A surface that mixes exposed aromatic rings with charged side chains asks two things of a binder: cover the greasy patches, and leave the nearby charges with either water or a partner. The helical site here, on a DUF86 domain-containing protein from Ferrovibrio sp., poses that problem to an 81-residue minibinder.

Target sequence: MPNTRFWLQSILENISHIRSFMAGMDRESFQRDSKTVFAIKAVLMEISEASRHLPREMIERHPDLLWKEIRGLRNVFAHEYFRIDLDQVWKTIKIRVGPLETAIQAELDRLDNE

Starting binder: NKKKKIKKELKKLKKEIKKVVKEIKKKVKNKDDKKLFEARLILIKSRIKKIKYADEEDQLKFILKILEDHYKEMKKFKKEI

Predicted complex (target, then binder):
């Protein structure tokens, strides 16, 4: 499905941006680097938006991912950006980005084999 | 029609973004401001590359909205520096 590939590649590309922006950072350096936080916000909002375009069948293949929370990130950042707990943002990225990347890559591999 | 209109808007917006980027490059001096500018520029370049792979209306609208948001933020950034 050409349409689905576009959204999957968008998510994967933005995950790569997260890793690049956060390279060499620990929790404390992330919290102190407000300029990187703005870039991460933009990346997370794009991932959230792209995930809304994924087909239901794909979502159902990965029930262990919290898709509702991933899709809701855009609303959280748009509404309460300056009050967001950066420690929780850091933990969310560390916990969710890896499993999300794995699922997105598996779906791209499925499209390549079909 | 709709796809053609969006592509025309993307082409215009791409030109405006390149103009603002050039102006910011001349003006930005602060180390922290350079970091922010460079991070945004990486994202903008990546999203401009996506235009040539987008051929559906929702894909084109997605890119247009993202680039419009980036353009507005860059204009604001330019005023603040």
């Amino acid at each position: 499905m050409p349409n689905t590939r576009f959204w999957l590649q968008s998510i994967l590309e933005n995950i790569s941006h997260i890793r690049s922006f956060m390279a060499g950072m620990d929790r404390e350096s992330f919290q102190r680097d407000s300029k990187t936080v703005f870039a991460i916000k933009a990346v997370l909002m794009e991932i959230s938006e792209a995930s809304r375009h994924l087909p239901r069948e794909m979502i159902e293949r990965h029930p262990d991912l919290l898709w509702k929370e991933i899709r809701g990130l855009r609303n959280v950042f748009a509404h309460e950006y300056f009050r967001i707990d950066l420690d929780q943002v850091w933990k969310t990225i560390k916990i969710r980005v890896g499993p999300l990347e794995t699922a997105i890559q598996a779906e791209l591999d499925r499209l390549d084999n079909e | 029609n709709k796809k053609k209109k969006i592509k025309k808007e993307l082409k215009k917006l791409k030109k405006e973004i390149k103009k603002v980027v050039k102006e910011i490059k001349k003006k930005v001096k602060n180390k922290d401001d350079k970091k922010l500018f460079e991070a945004r520029l990486i994202l903008i370049k990546s999203r401009i590359k996506k235009i040539k792979y987008a051929d559906e209306e929702d894909q084109l609208k997605f890119i247009l909205k993202i680039l419009e948001d980036h353009y507005k933020e860059m204009k604001k950034f330019k005023k603040e520096i």

All structures and all gains or losses in binding are computed, and none has been checked by experiment. The binder meets the target with its second and third helices. Each round makes replacements in the template, the best binder so far.

## Round 1: Position 43

Phenylalanine goes in place of Leu43, which rests against the target's His17, Phe21 and Val43. The variant is predicted to bind more weakly, and the template stays. No reliable bound arrangement emerges, but the ring may be too bulky for this spot.

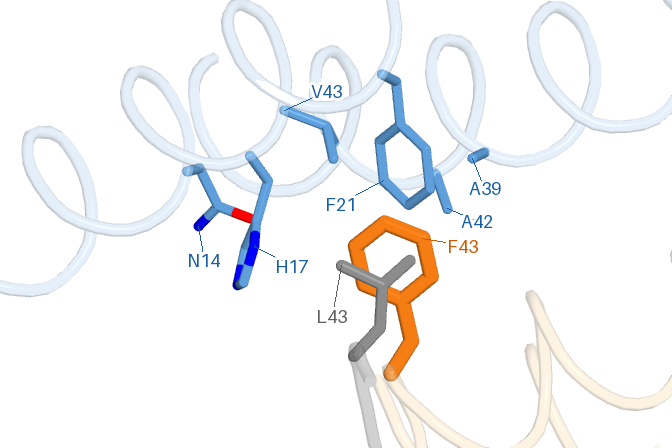
Phenylalanine (orange) in place of Leu43 (gray), with target residues including His17, Phe21 and Val43 in blue. In every panel, a dashed line is a polar contact in that particular model; only those that persist from model to model count as bonds in the text.

## Round 2: Positions 53 and 62

This round puts valine in place of Tyr53, which grazes target Phe6, and leucine in place of Phe62, which contacts target Phe6, Trp7, Glu46 and Glu49. Predicted affinity is far lower, and both are dropped. The complex is uncertain, though losing two rings beside an aromatic patch plausibly costs packing.

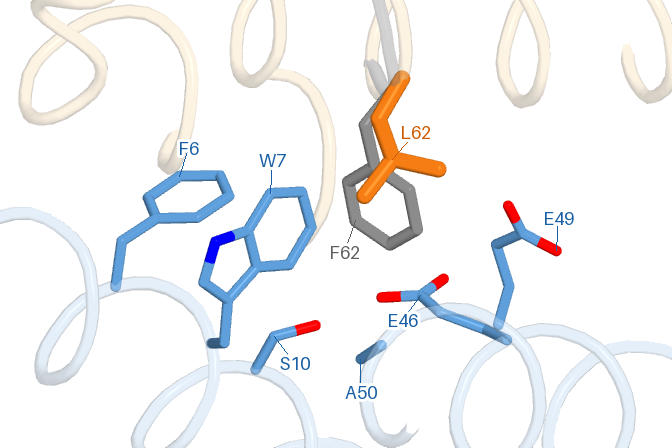
Leucine in place of Phe62, overlaid on the earlier design's pose near target Phe6 and Trp7.

## Round 3: Position 40

Isoleucine goes in place of Arg40, a second-helix residue that only brushes target Phe38. This design is predicted to bind more tightly and becomes the template.

Ile40 makes no consistent contact, so the benefit may be indirect. The binder's Arg47 shifts its hydrogen bond from target Asn14 to the backbone of target Ala42, and binder Lys50 gains a salt bridge to target Glu46.

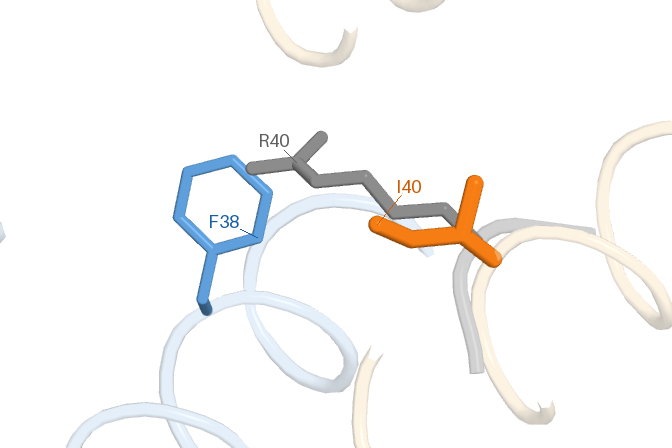
Isoleucine in place of Arg40, beside target Phe38.

## Round 4: Positions 47, 58 and 73

Alanine goes in place of Arg47, proline in place of Asp58 and serine in place of Glu73. On the target, the arginine bonds to Ala42 and Glu46, the aspartate touches Trp7, and the glutamate meets Phe38 and Tyr81. Predicted affinity is higher, and all three carry forward.

Ala47 has no stable contact, Pro58 skims target Trp7 and His53, and Ser73 still touches target Phe38. Binder Lys50 leaves target Glu46 and settles against Phe6 and Ser10. Proline may steady the start of the third helix, but the three effects cannot be separated.

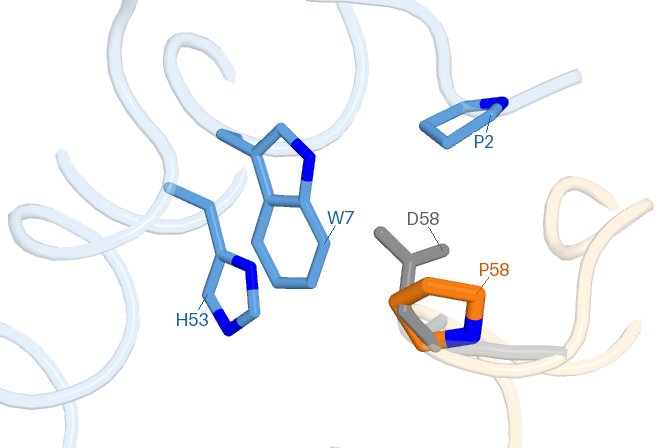
Proline in place of Asp58, near target Pro2, Trp7 and His53.

## Round 5: Positions 36 and 70

Next come methionine in place of Leu36, which touches target Lys35, and arginine in place of His70, which scarcely reaches target Ala42. The result is predicted to bind more tightly and takes over as template.

Met36 lies across target Ser34, Lys35 and Phe38, while Arg70 forms a salt bridge with target Glu46. The broader packing, the new charge pair or both may outweigh the loss of salt bridges between each chain's Asp33 and the other's Lys35.

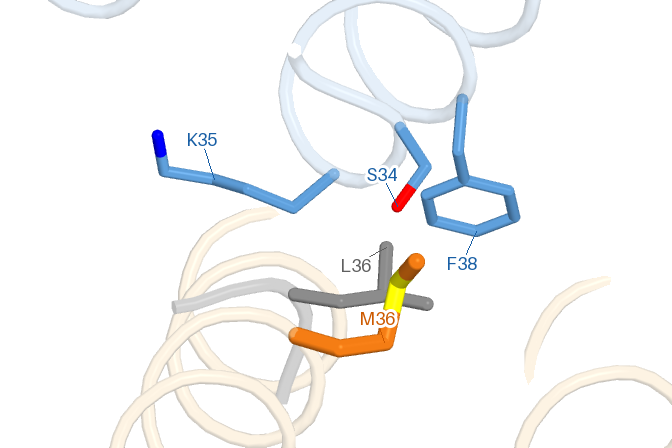
Methionine in place of Leu36, with target Ser34, Lys35 and Phe38.

## Round 6: Position 42

Threonine is tried in place of Ile42, which leans on target Phe21. Predicted affinity is lower, so isoleucine stays. Thr42 loses that ring and only grazes target His17, suggesting that a smaller, polar side chain covers this hydrophobic patch poorly.

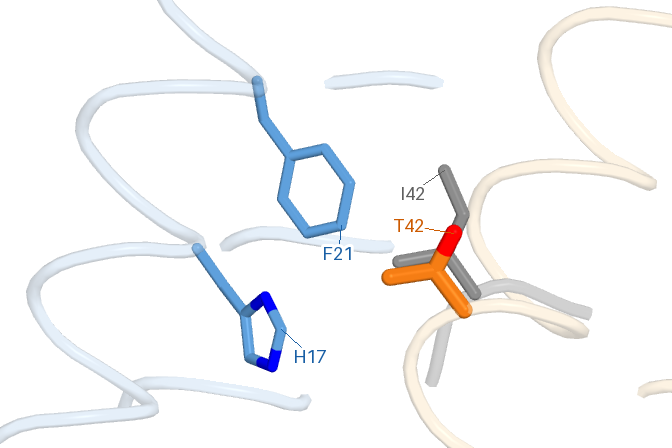
Threonine in place of Ile42, near target His17 and Phe21.

## Round 7: Positions 62, 66 and 73

Tyrosine goes in place of both Phe62 and Ile66, with phenylalanine in place of Ser73. Phe62 sits among target Phe6, Trp7, Glu49 and Ala50, while Ile66 meets target Glu46 and Ser73 meets target Phe38. The variant is predicted to bind far more weakly and is discarded. Its placement is unresolved; three larger side chains may crowd the third helix off the surface.

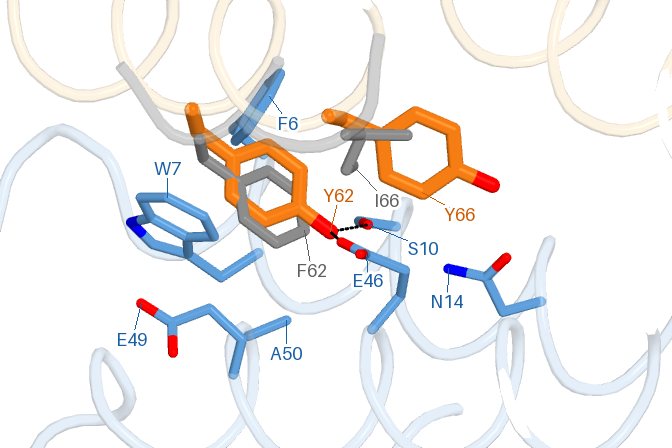
Tyrosines in place of Phe62 and Ile66, near target Phe6, Trp7 and Glu46.

## Round 8: Positions 62 and 70

Here methionine stands in place of Phe62, the neighbor of target Phe6 and Trp7, and glutamate in place of Arg70, the partner of target Glu46. Predicted affinity is much lower, leaving the template unchanged. There is no dependable model of the complex, but turning a salt bridge into facing negative charges could compound the loss of the ring.

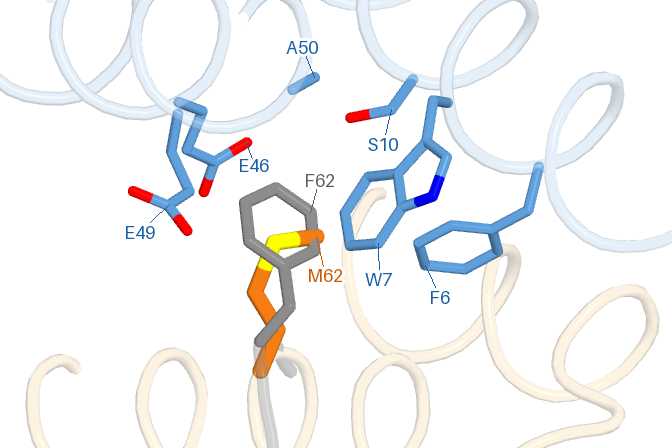
Methionine in place of Phe62, near target Phe6, Trp7 and Glu49.

## Round 9: Positions 50 and 59

Methionine goes in place of Lys50, which touches target Phe6 and pairs with Glu13. Tyrosine goes in place of Gln59, which hydrogen-bonds to target Asn3 and lies against Phe6 and Trp7. This design is predicted to bind far more weakly and is set aside. It cannot be positioned with confidence, and disrupting either polar link could be responsible.

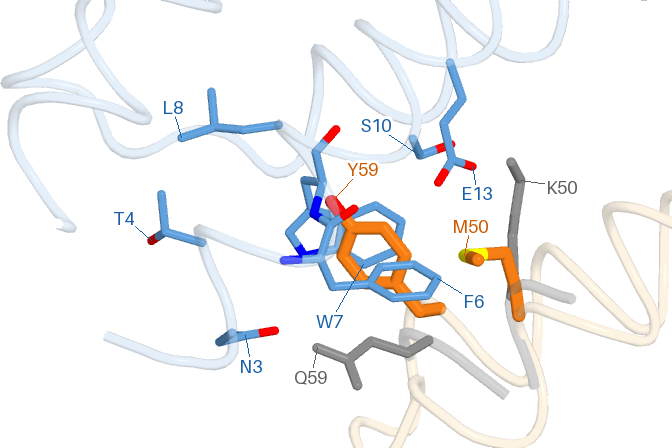
Tyrosine in place of Gln59 and methionine in place of Lys50, overlaid on the earlier pose near target Asn3, Phe6 and Glu13.

## Round 10: Position 59

The sole replacement is valine in place of Gln59, the hydrogen-bond partner of target Asn3. Predicted affinity is far lower, and glutamine stays. Val59 still touches target Asn3, Phe6 and Trp7, but its side chain cannot hydrogen-bond, so the amide probably supplies something packing alone does not. Elsewhere, binder Ser46 loses its packing against target His17.

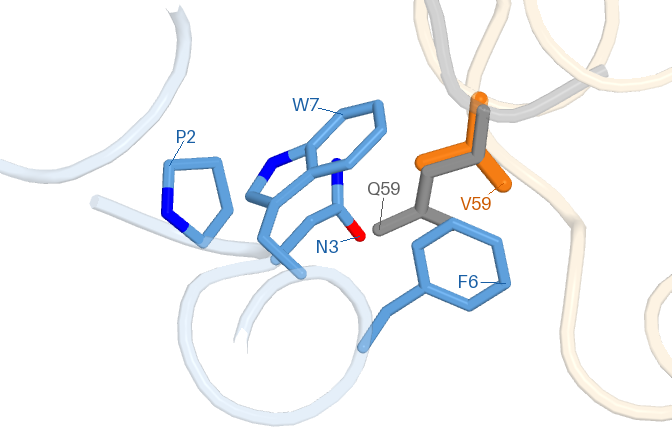
Valine in place of Gln59, with target Asn3, Phe6 and Trp7.

## Round 11: Positions 43 and 70

Valine goes in place of Leu43, now against target Phe21 and Ala39, and tryptophan in place of Arg70, which pairs with target Glu46. The variant is predicted to bind much more weakly, so neither is kept.

Val43 touches target Phe21 and Val43, and Trp70 covers target Ala39 and Ala42 while hydrogen-bonding to Glu46. That bond may be a poor substitute for a salt bridge, and binder Ile42 also loses target Phe21.

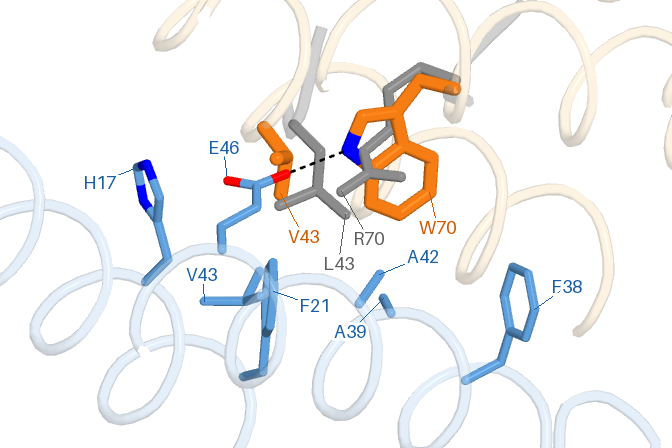
Valine in place of Leu43 and tryptophan in place of Arg70, near target Phe21, Ala42 and Glu46.

## Round 12: Positions 35 and 62

Glutamine goes in place of binder Lys35, which touches the target's own Lys35, and leucine in place of Phe62 at the target's Phe6 and Trp7 patch. With predicted affinity far lower, the template holds. Gln35 keeps its contact, whereas Leu62 retains target Trp7 and Glu49 but loses Phe6 and Ala50, making the missing ring the likelier cause.

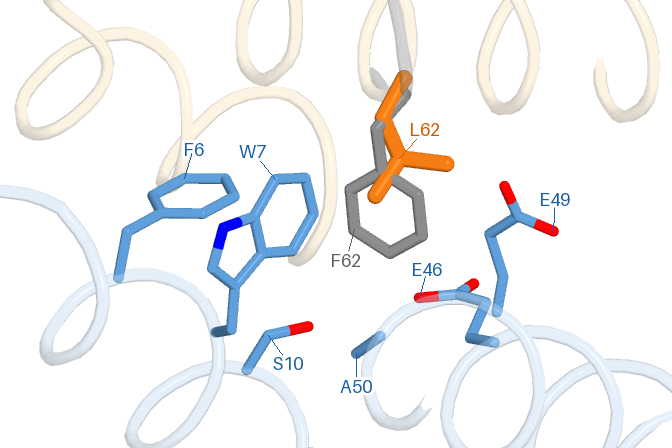
Leucine in place of Phe62, near target Phe6, Trp7, Glu49 and Ala50.

## Round 13: Positions 35 and 50

This variant has glutamate in place of Lys35, opposite target Lys35, and methionine in place of Lys50, the partner of target Glu13. It is predicted to bind far more weakly and is dropped.

Glu35 forms a salt bridge with target Lys35, and Met50 contacts target Phe6, Gln9 and Ser10. Binder Lys49 takes over target Glu13, while binder Leu43 loses target Phe21. The new charge pairs apparently do not make up for the losses.

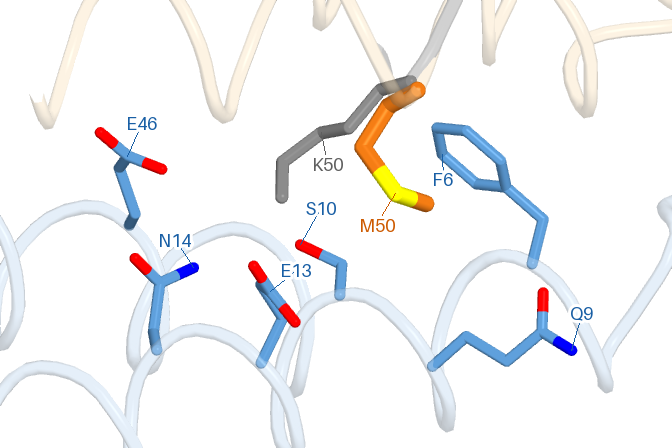
Methionine in place of Lys50, near target Phe6, Ser10 and Glu13.

## Round 14: Positions 36, 50 and 66

Asparagine goes in place of both Met36 and Lys50, and histidine in place of Ile66. On the target, the methionine covers Ser34, Lys35 and Phe38, the lysine meets Phe6 and Glu13, and the isoleucine touches Glu46. Predicted affinity is much lower, and none is kept. No trustworthy complex results, perhaps because nonpolar packing is lost on both helices.

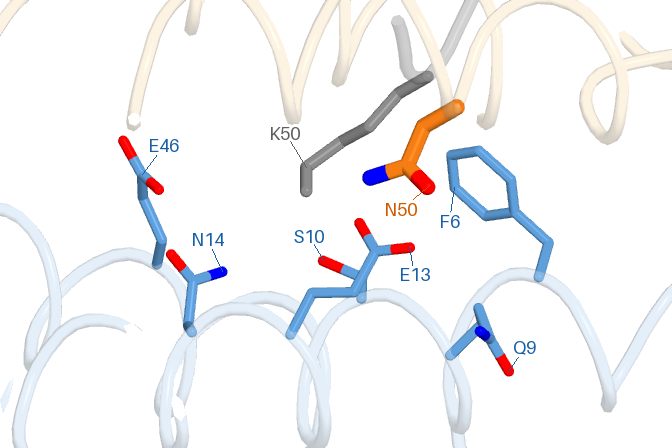
Asparagine in place of Lys50, near target Phe6 and Glu13.

## Round 15: Positions 62 and 63

Two residues that touch target Phe6 change, with methionine in place of Phe62 and leucine in place of Ile63. The design is predicted to bind far more weakly, so the template remains. Both newcomers reach target Phe6, and Met62 keeps target Trp7 and Glu49, though not Ala50. A flexible chain may touch similar neighbors without filling the space as a flat ring does.

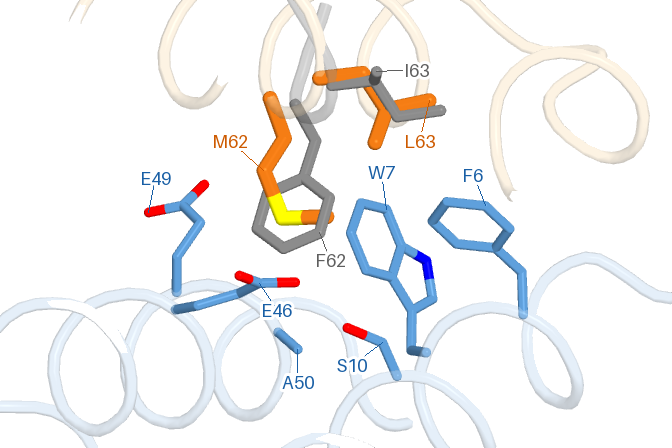
Methionine in place of Phe62 and leucine in place of Ile63, near target Phe6 and Trp7.

## Round 16: Positions 43, 59 and 66

The replacements are phenylalanine in place of Leu43, tyrosine in place of Gln59 and proline in place of Ile66. The old residues' target partners include Phe21, Asn3 and Glu46, respectively. Predicted affinity is far lower, and all are discarded. The binding geometry is unclear, but a mid-helix proline could distort the backbone, and Phe43 was already unfavorable in round 1.

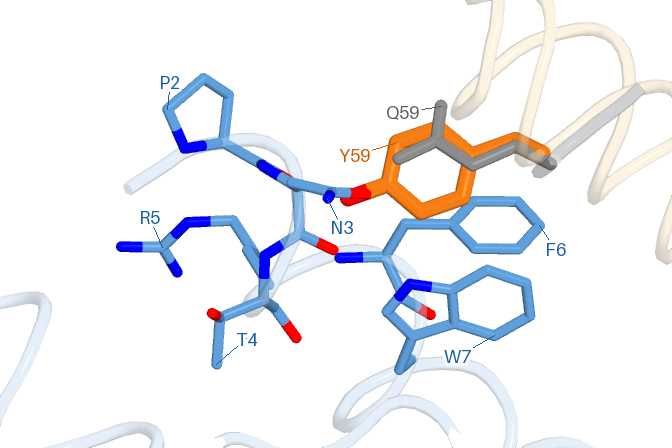
Tyrosine in place of Gln59, overlaid on the earlier pose near target Asn3, Phe6 and Trp7.

## Round 17: Positions 39 and 59

Isoleucine goes in place of Ala39, which touches target Phe21 and Lys35, and leucine in place of Gln59, which bonds to target Asn3. The variant is predicted to bind much more weakly and is not kept.

Ile39 additionally reaches target Phe38 and Ala39. Leu59 touches target Asn3, Phe6 and Trp7 without the hydrogen bond. This echoes round 10, although crowding by the isoleucine may contribute.

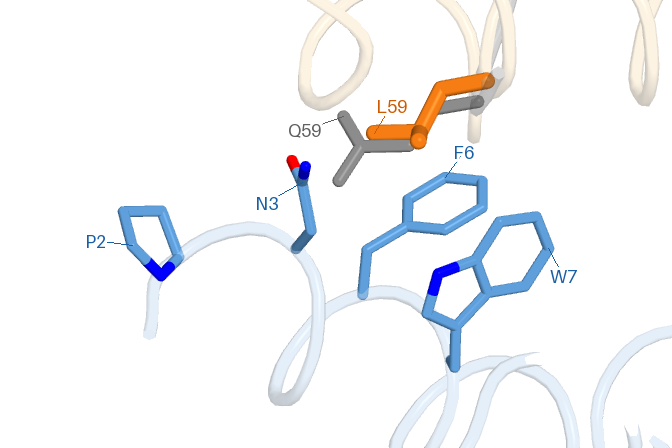
Leucine in place of Gln59, with target Asn3, Phe6 and Trp7.

## Round 18: Positions 31, 50 and 53

Proline goes in place of Lys31, arginine in place of Lys50 and histidine in place of Tyr53. Lys31 has no lasting contact, the other two touch target Phe6, and Lys50 also pairs with target Glu13. Predicted affinity is lower, and the template stands.

Pro31 also lacks a lasting contact, Arg50 preserves the salt bridge and adds target Ser10, and His53 only skims target Phe6. Thinner cover of that ring is one possible cause.

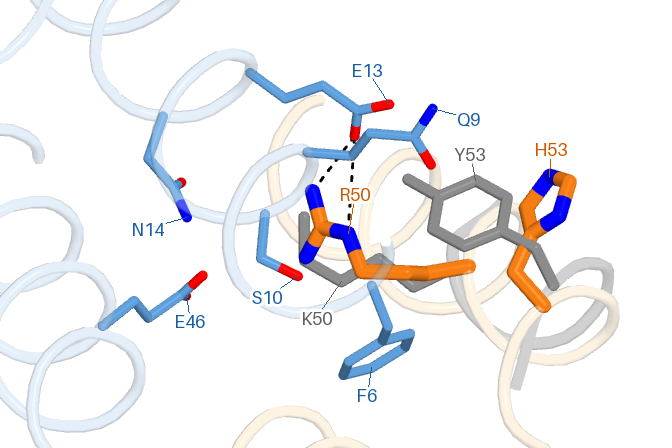
Arginine in place of Lys50 and histidine in place of Tyr53, near target Phe6 and Glu13.

## What the target wants

The best design is the template from round 5, which carries Met36, Ile40, Ala47, Pro58, Arg70 and Ser73. It is predicted to bind far more tightly than the starting binder, with a confidently modelled interface.

Final binder: NKKKKIKKELKKLKKEIKKVVKEIKKKVKNKDDKKMFEAILILIKSAIKKIKYADEEPQLKFILKILEDRYKSMKKFKKEI

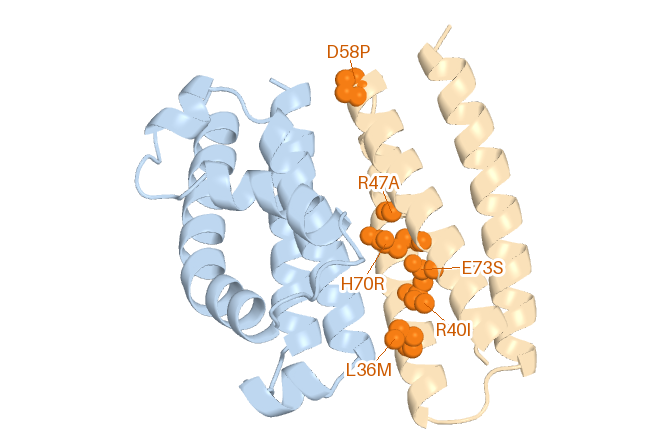
The final complex, with the target pale blue, the binder pale orange and side chains that differ from the start as orange spheres.

The predictions favor close nonpolar cover of the target's rings. Around target Phe6 and Trp7, that means phenylalanine at binder position 62, supported by Tyr53 and Ile63. Target Phe21 suits the binder's aliphatic Ile42 and Leu43, while target Phe38 is covered by binder Met36, Ile40 and Ser73.

They also favor specific polar partners: binder Gln59 for target Asn3, Ser46 for target His17, and the positive Lys50 and Arg70 for target Glu13 and Glu46.

Single replacements argue against phenylalanine at binder position 43, threonine at 42 and especially valine at 59. Every variant that gives up Phe62, Lys50, Ile66 or Arg70 also has lower predicted affinity, so these are best kept, although none was changed on its own.